# Fitting a minibinder to an OmpA-like domain

This site asks a binder to cover aromatic and aliphatic side chains while accommodating the glutamines, lysine and arginine beside them. Burying nonpolar surface is generally favorable, but polar groups that lose their water need new partners. The target is an OmpA-like domain-containing protein from Alphaproteobacteria, and the binder is a 67-residue minibinder that meets it with its first helix and third strand.

Target sequence: MGLFAGACQSPPPPPPASLQEPFSWVIFFDDGSVAIKDQDRQTLDQAAKWSGTLFGSPAPPVWQLCLVGHSDNTGSEASNLALSRRRGEVVKTYLVERGLPKERLAVFAVGSAKPMVATPPNTHESQNRRVELAFQRRASEEAYKAACDR

Starting binder: SDEEYMKSILRKIAEVLATTGDIEKIKKIVEEYKKKSNLKITFYEEGDSLYLKISNSDGDELKIRLQ

Predicted starting complex, target first:
């Protein structure tokens, strides 16, 4: 039994990533766009279905879905932050319309600060124009807030 | 139905992940569901992470990071 990721990190070790974010989905956006593409609707419908299953579970801890918005680095910091927030908000609206309780959904916007693909400044990159959806356990208020602030 | 089995296994796996993260318990749950359902369930490694992929014939698919 080789448990490498969680056993040798830090004291008290954060839970392994799998215990904090057991499920994730990602959808991507066109340049400057907040429109959810038809092909991404299936991904979001799956996210809504399985989130609804988890939110209906009586077992602690309580689950939350974090919606983290991103942009590439082609605009100003303020513009990228605003765009990334709007992307997260349209995904939240979509999921609420699919039946998820809005109090279980949190939007965070990071602009271009946390790229999936590192690029030179002012570079169009489709893999960075995205919203990540990740479950987090609410083991504590601090753990919950920290995970969603990333 | 396959959808109900998929919801059921998801709840059981999520409970283990939310409490202990005990991979051996997850393996036992997977073996149970392989016997009583038509779900396609595979474990795979990518990089240093272990994943579980669950799918059914209706096109539902779920990917879970176990560690």

Every structure and binding effect here is computed rather than measured. Each design makes one substitution in the parent sequence, meaning the best binder so far.

## K53D

With K53D built into the binder, the target is predicted to find it a much tighter partner. Position 53 lies on the binder's second strand, where neither lysine nor aspartate keeps a steady contact with the target. Elsewhere, binder Glu61 gains a backbone hydrogen bond to target Trp50, and binder Arg65 settles against target Gln20. The charge reversal may act indirectly, though the contacts do not show how. K53D enters the parent sequence.

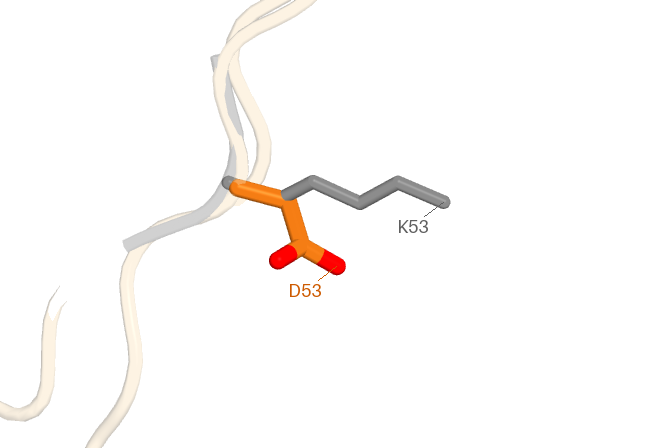
K53D, with the old side chain gray and the new one orange; target residues, blue in close-ups, are too distant to be drawn here. These views use one predicted model apiece and draw its polar contacts as dashes; the text counts only contacts that most of the models share.

## D60M

Given D60M, the design is expected to fall far short of the parent sequence in binding. On the binder's third strand, Asp60 hydrogen-bonds to target Gln46, forms a salt bridge with target Lys49 and rests against target Trp50. With methionine, the binder cannot be placed reliably, plausibly because a neutral, nonpolar side chain cannot replace the carboxylate's polar interactions. Asp60 stays.

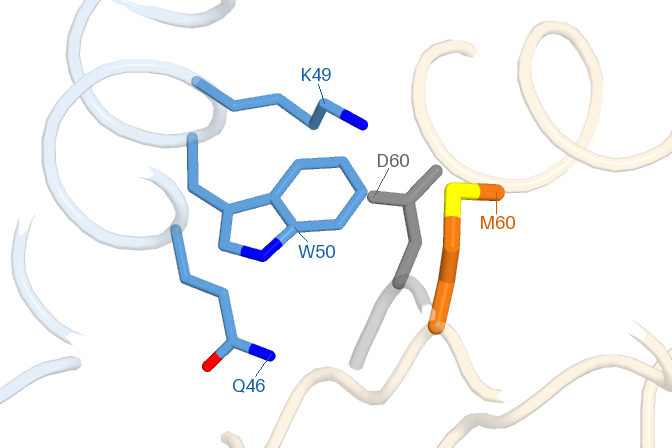
D60M with target Gln46, Lys49 and Trp50.

## K7E

Next to the parent sequence, the K7E design is predicted to bind about equally well. Lysine and glutamate at this first-helix position both lean on target Thr53, suggesting that the contact uses their shared hydrocarbon stem more than their charge. The substitution is not kept.

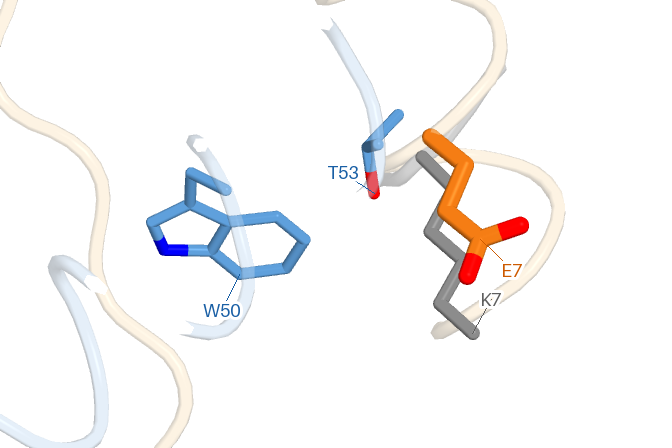
K7E with target Trp50 and Thr53.

## L10H

Benchmarked against the parent sequence, L10H ranks far lower for predicted binding. Binder Leu10 projects from the first helix among target Phe23, Trp50, Thr53 and Leu54. Histidine leaves the binding arrangement uncertain, perhaps because its polar ring is costly to bury in such greasy surroundings. Leucine is retained.

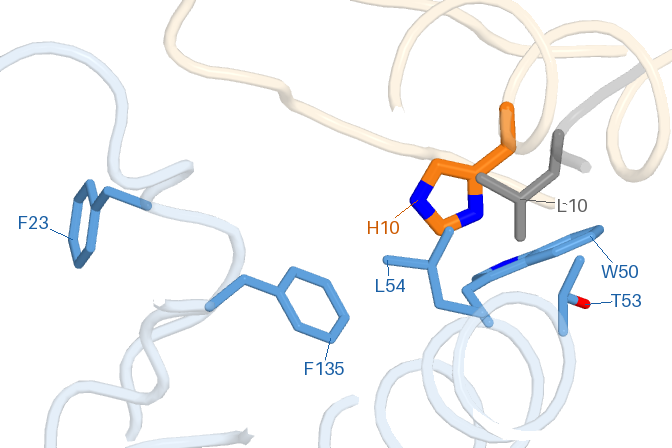
L10H with target Phe23, Trp50, Thr53, Leu54 and Phe135.

## R11E

With R11E on the binder, computed affinity roughly matches that of the parent sequence. Arginine and glutamate both reach from the first helix to lie against target Thr53, so the sign of the charge seems to matter little here. R11E is set aside.

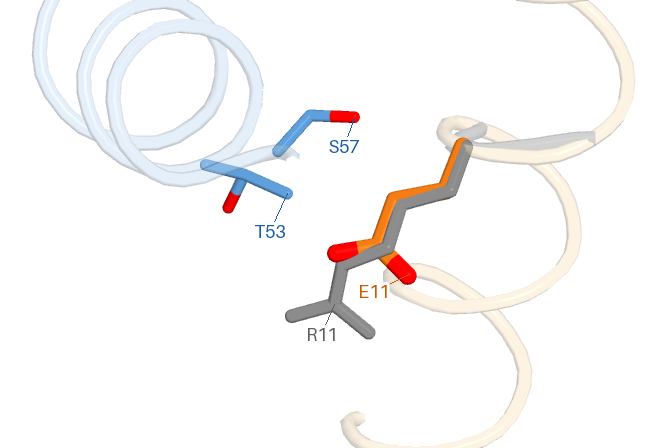
R11E with target Thr53 and Ser57, the old binder superimposed on the new pose.

## L17M

Per the model, L17M probably impairs recognition of the target severely. Leu17, in the binder's first helix, touches target Pro22 and Phe23, and its backbone hydrogen-bonds to target Arg137. Methionine keeps only the proline contact. Both side chains are hydrophobic, so leucine's branched shape may be what suits this spot. Leu17 stays.

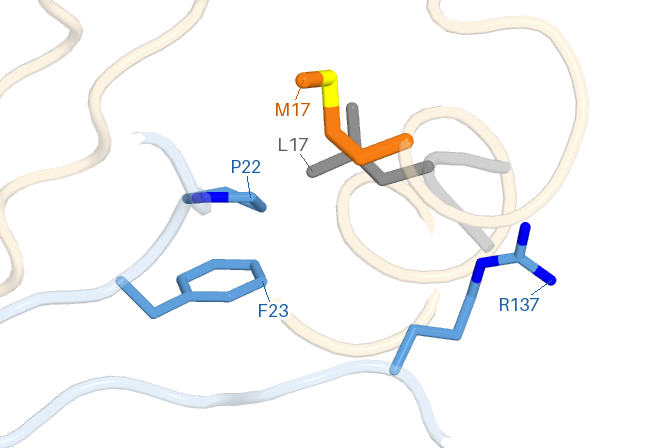
L17M with target Pro22, Phe23 and Arg137.

## E61S

If E61S is introduced, the target is expected to find the binder a much looser partner. Glu61, on the binder's third strand, makes backbone hydrogen bonds to target Gln46 and Trp50, and serine keeps only the bond to Gln46. Serine has the same backbone atoms, so the effect is presumably indirect, through strand positioning or the lost charge. Glu61 is retained.

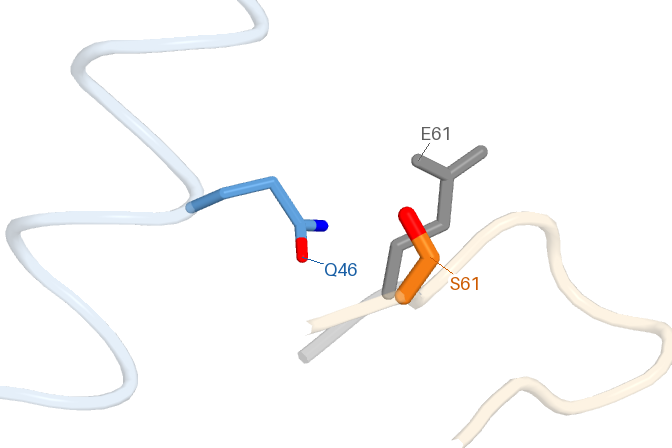
E61S with target Gln46.

## A14T

Given A14T, predicted binding falls far below that of the parent sequence. Ala14, in the binder's first helix, sits against target Phe23. Threonine keeps that contact and adds target Leu54, but binder Leu17 loses its packing against target Pro22 and Phe23. The larger side chain may prop the next helical turn away from the surface, so a local gain can carry a cost nearby. Ala14 stays.

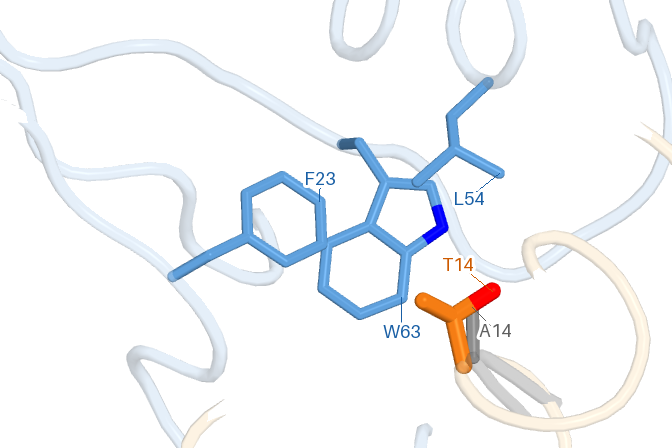
A14T with target Phe23, Leu54 and Trp63, the old binder superimposed on the new pose.

## L62V

Next to the parent sequence, the L62V design is modelled to bind far worse. Leu62, on the binder's third strand, lies against target Trp50, while valine touches both Trp50 and Phe23. The binder shifts, however: its Lys7 gains contact with target Trp50, its Leu17 leaves target Phe23, and its Glu61 loses the backbone hydrogen bond to target Trp50. Seating the shorter side chain may pull the rest of the interface out of alignment. Leu62 is retained.

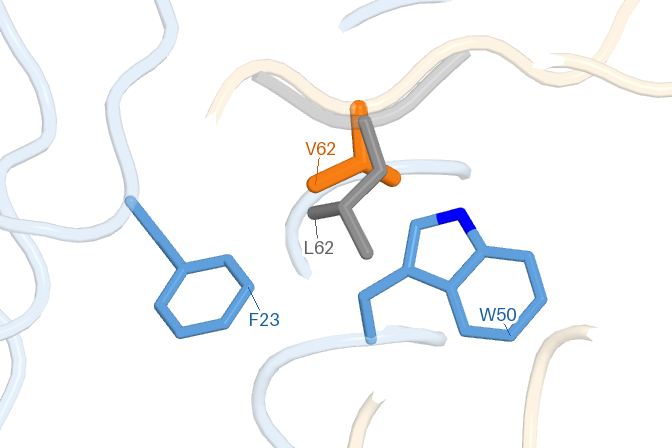
L62V with target Phe23 and Trp50, the old binder superimposed on the new pose.

## L17K

Set against the parent sequence, L17K ranks far lower for computed binding. Binder Leu17 covers target Pro22 and Phe23 and bonds through its backbone to target Arg137, whereas the lysine design finds no dependable placement. A positive charge is probably unwelcome on a nonpolar patch beside an arginine. The substitution is dropped.

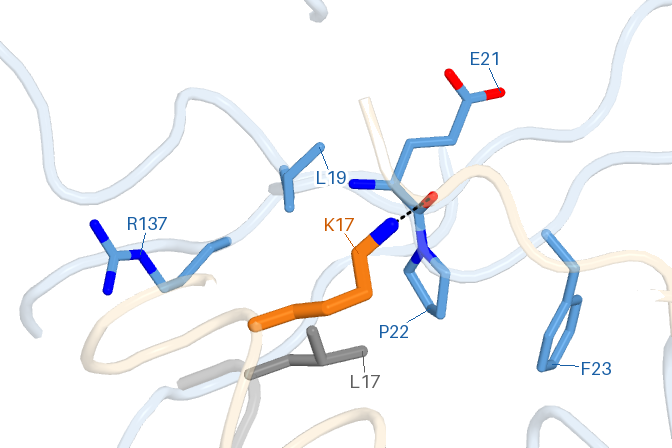
L17K with target Leu19, Glu21, Pro22, Phe23 and Arg137.

## R11I

With R11I on the binder, predicted affinity rises above that of the parent sequence. Isoleucine preserves arginine's contact with target Thr53 and also reaches Ser57 in a target loop. Because glutamate here changed little, the gain probably comes from branched, nonpolar packing more than from removing the positive charge. R11I joins K53D in the parent sequence.

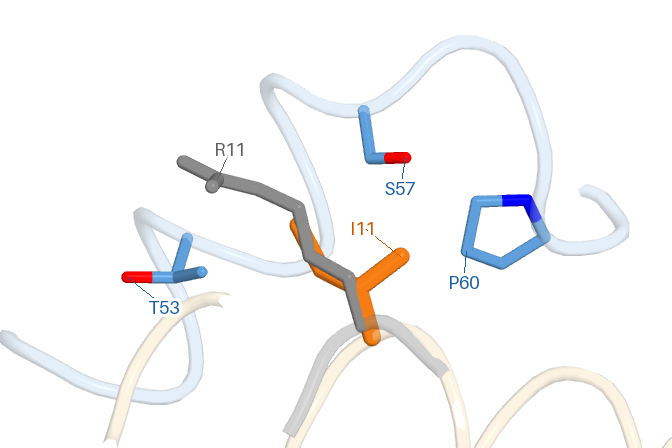
R11I with target Thr53, Ser57 and Pro60.

## K63Q

Per the model, K63Q probably leaves recognition of the target about as it was. On the binder's third strand, lysine and glutamine alike only graze target Pro22, which suggests that neither contributes much. Lys63 stays.

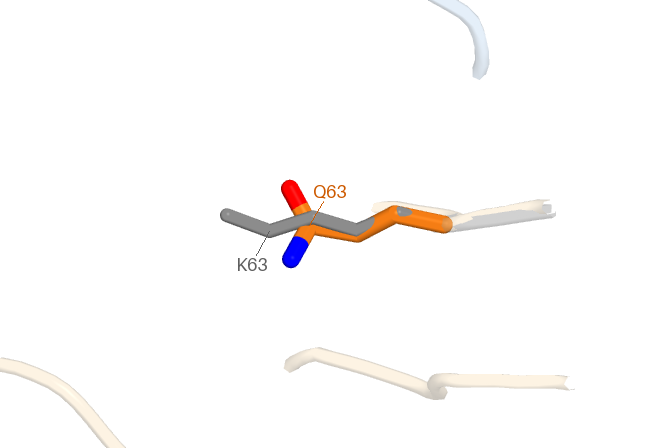
K63Q, with no target residue near enough to be drawn.

## A14E

If A14E is engineered into the binder, the target is predicted to find it a much looser partner. Binder Ala14 sets its methyl group against target Phe23, but with glutamate no convincing complex emerges. Together with A14T, this suggests a space that takes larger, more polar side chains poorly. Alanine is retained.

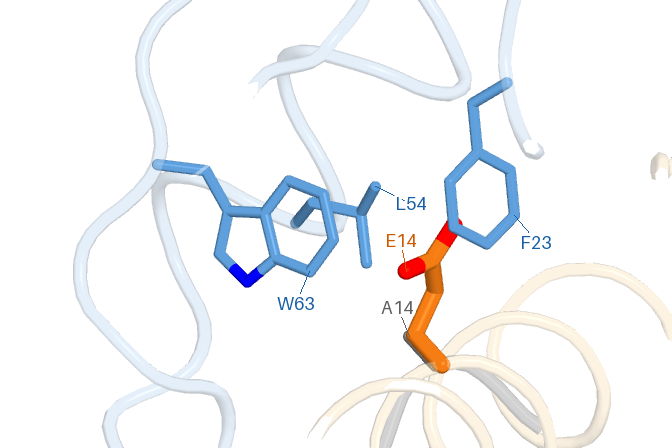
A14E with target Phe23, Leu54 and Trp63, the variant superimposed on the earlier design's pose.

## E3S

Given E3S, the design is expected to roughly equal the parent sequence in binding. Glu3, near the start of the binder's first helix, forms a salt bridge with target Lys49, which serine merely brushes. The bridge seems to add little, as is common for ion pairs that compete with water. E3S is not carried forward.

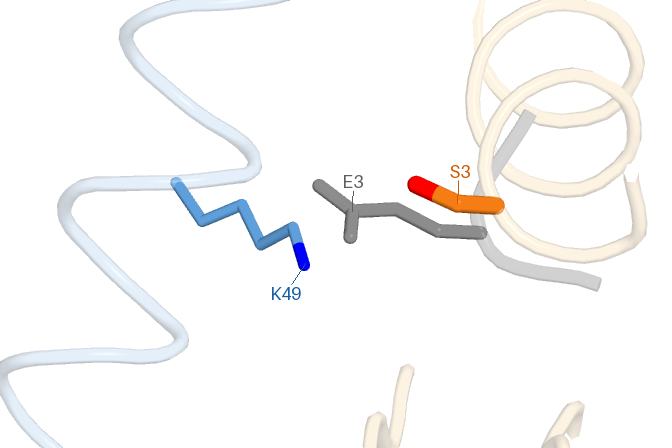
E3S with target Lys49.

## I64W

Next to the parent sequence, the I64W design is predicted to bind far worse. Ile64, on the binder's third strand, fits against target Pro22 and Phe23. Tryptophan meets target Phe135 instead, and the binder moves. Binder Lys7 gains target Trp50, and binder Ala14 and Leu17 gain target Trp63. Meanwhile, binder Leu10 loses target Phe23 and Leu54, and binder Ala14 also leaves Phe23. The bulky ring appears to pry the binder off that phenylalanine. Ile64 stays.

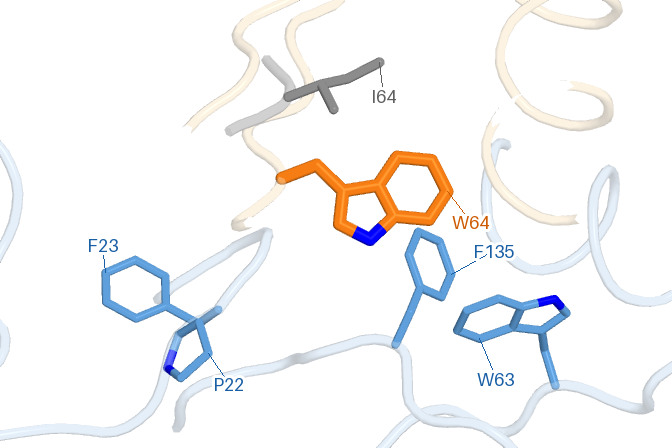
I64W with target Pro22, Phe23, Trp63 and Phe135.

## L10A

Benchmarked against the parent sequence, L10A ranks about equally for predicted binding. Where binder Leu10 presses against target Phe23, Trp50, Thr53 and Leu54, alanine only skims Phe23, Trp50 and Leu54. Binder Ile11 loses target Ser57 and binder Leu17 loses target Phe23, but binder Leu62 now reaches that ring. This repacking may offset the losses. The substitution is not kept.

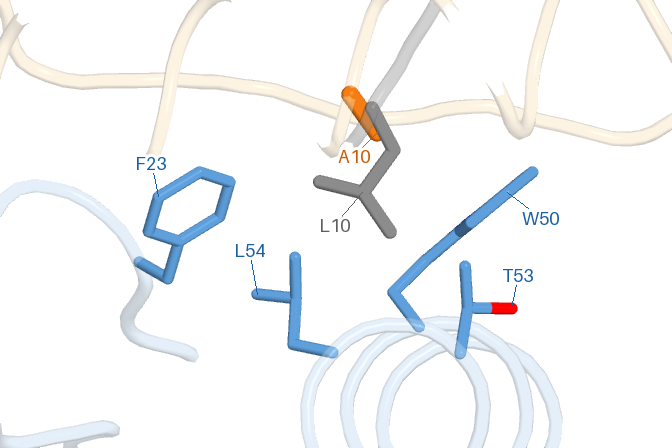
L10A with target Phe23, Trp50, Thr53 and Leu54.

## L10V

With L10V on the binder, computed affinity increases relative to the parent sequence. Of leucine's contacts with target Phe23, Trp50, Thr53 and Leu54, valine keeps only Trp50. Binder Leu17 again loses target Phe23, while binder Leu62 gains both target Phe23 and Trp25. Valine may leave the strand room to settle while filling more space than alanine and avoiding histidine's polarity. L10V is carried forward.

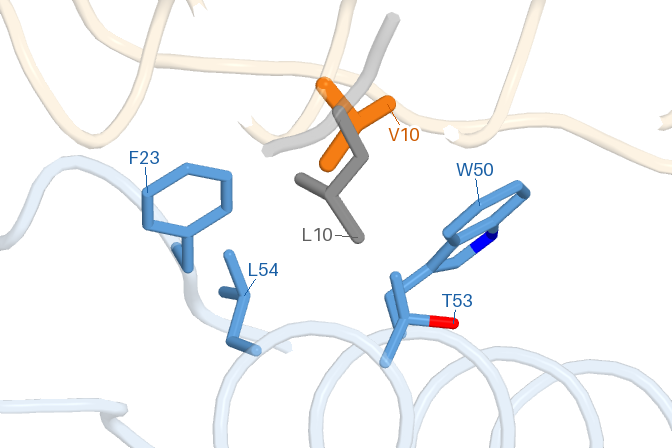
L10V with target Phe23, Trp50, Thr53 and Leu54.

## K53D, R11I and L10V together

The best design carries K53D, R11I and L10V. It ranks far above the starting binder for predicted binding, and its interface is modelled with confidence.

Final binder: SDEEYMKSIVIKIAEVLATTGDIEKIKKIVEEYKKKSNLKITFYEEGDSLYLDISNSDGDELKIRLQ

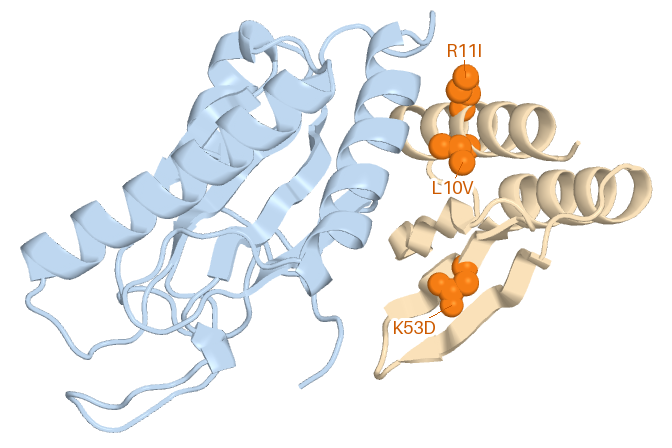
The final complex, with the target pale blue, the binder pale orange and the side chains that differ from the start shown as orange spheres.

## What this target wants from a binder

The predictions favor closely sized aliphatic side chains over target Pro22, Phe23, Trp25, Trp50 and Thr53. On the binder's helix, that means valine at 10, isoleucine at 11, a small alanine at 14 and leucine at 17. On its third strand, it means leucine at 62 and isoleucine at 64.

At the polar edge, they favor binder Asp60 facing target Gln46 and Lys49, and binder Glu61 with its backbone bonded to target Gln46 and Trp50. Aspartate is also preferred to lysine at binder position 53, despite making no steady contact. Binder positions 3, 7 and 63 tolerate the polar replacements tried.

The predictions argue against histidine at binder position 10, larger polar residues at 14, methionine or lysine at 17, and the neutral replacements tried at 60 and 61. They also disfavor shortening Leu62 to valine or enlarging Ile64 to tryptophan, both of which add new contacts but shift the whole binder.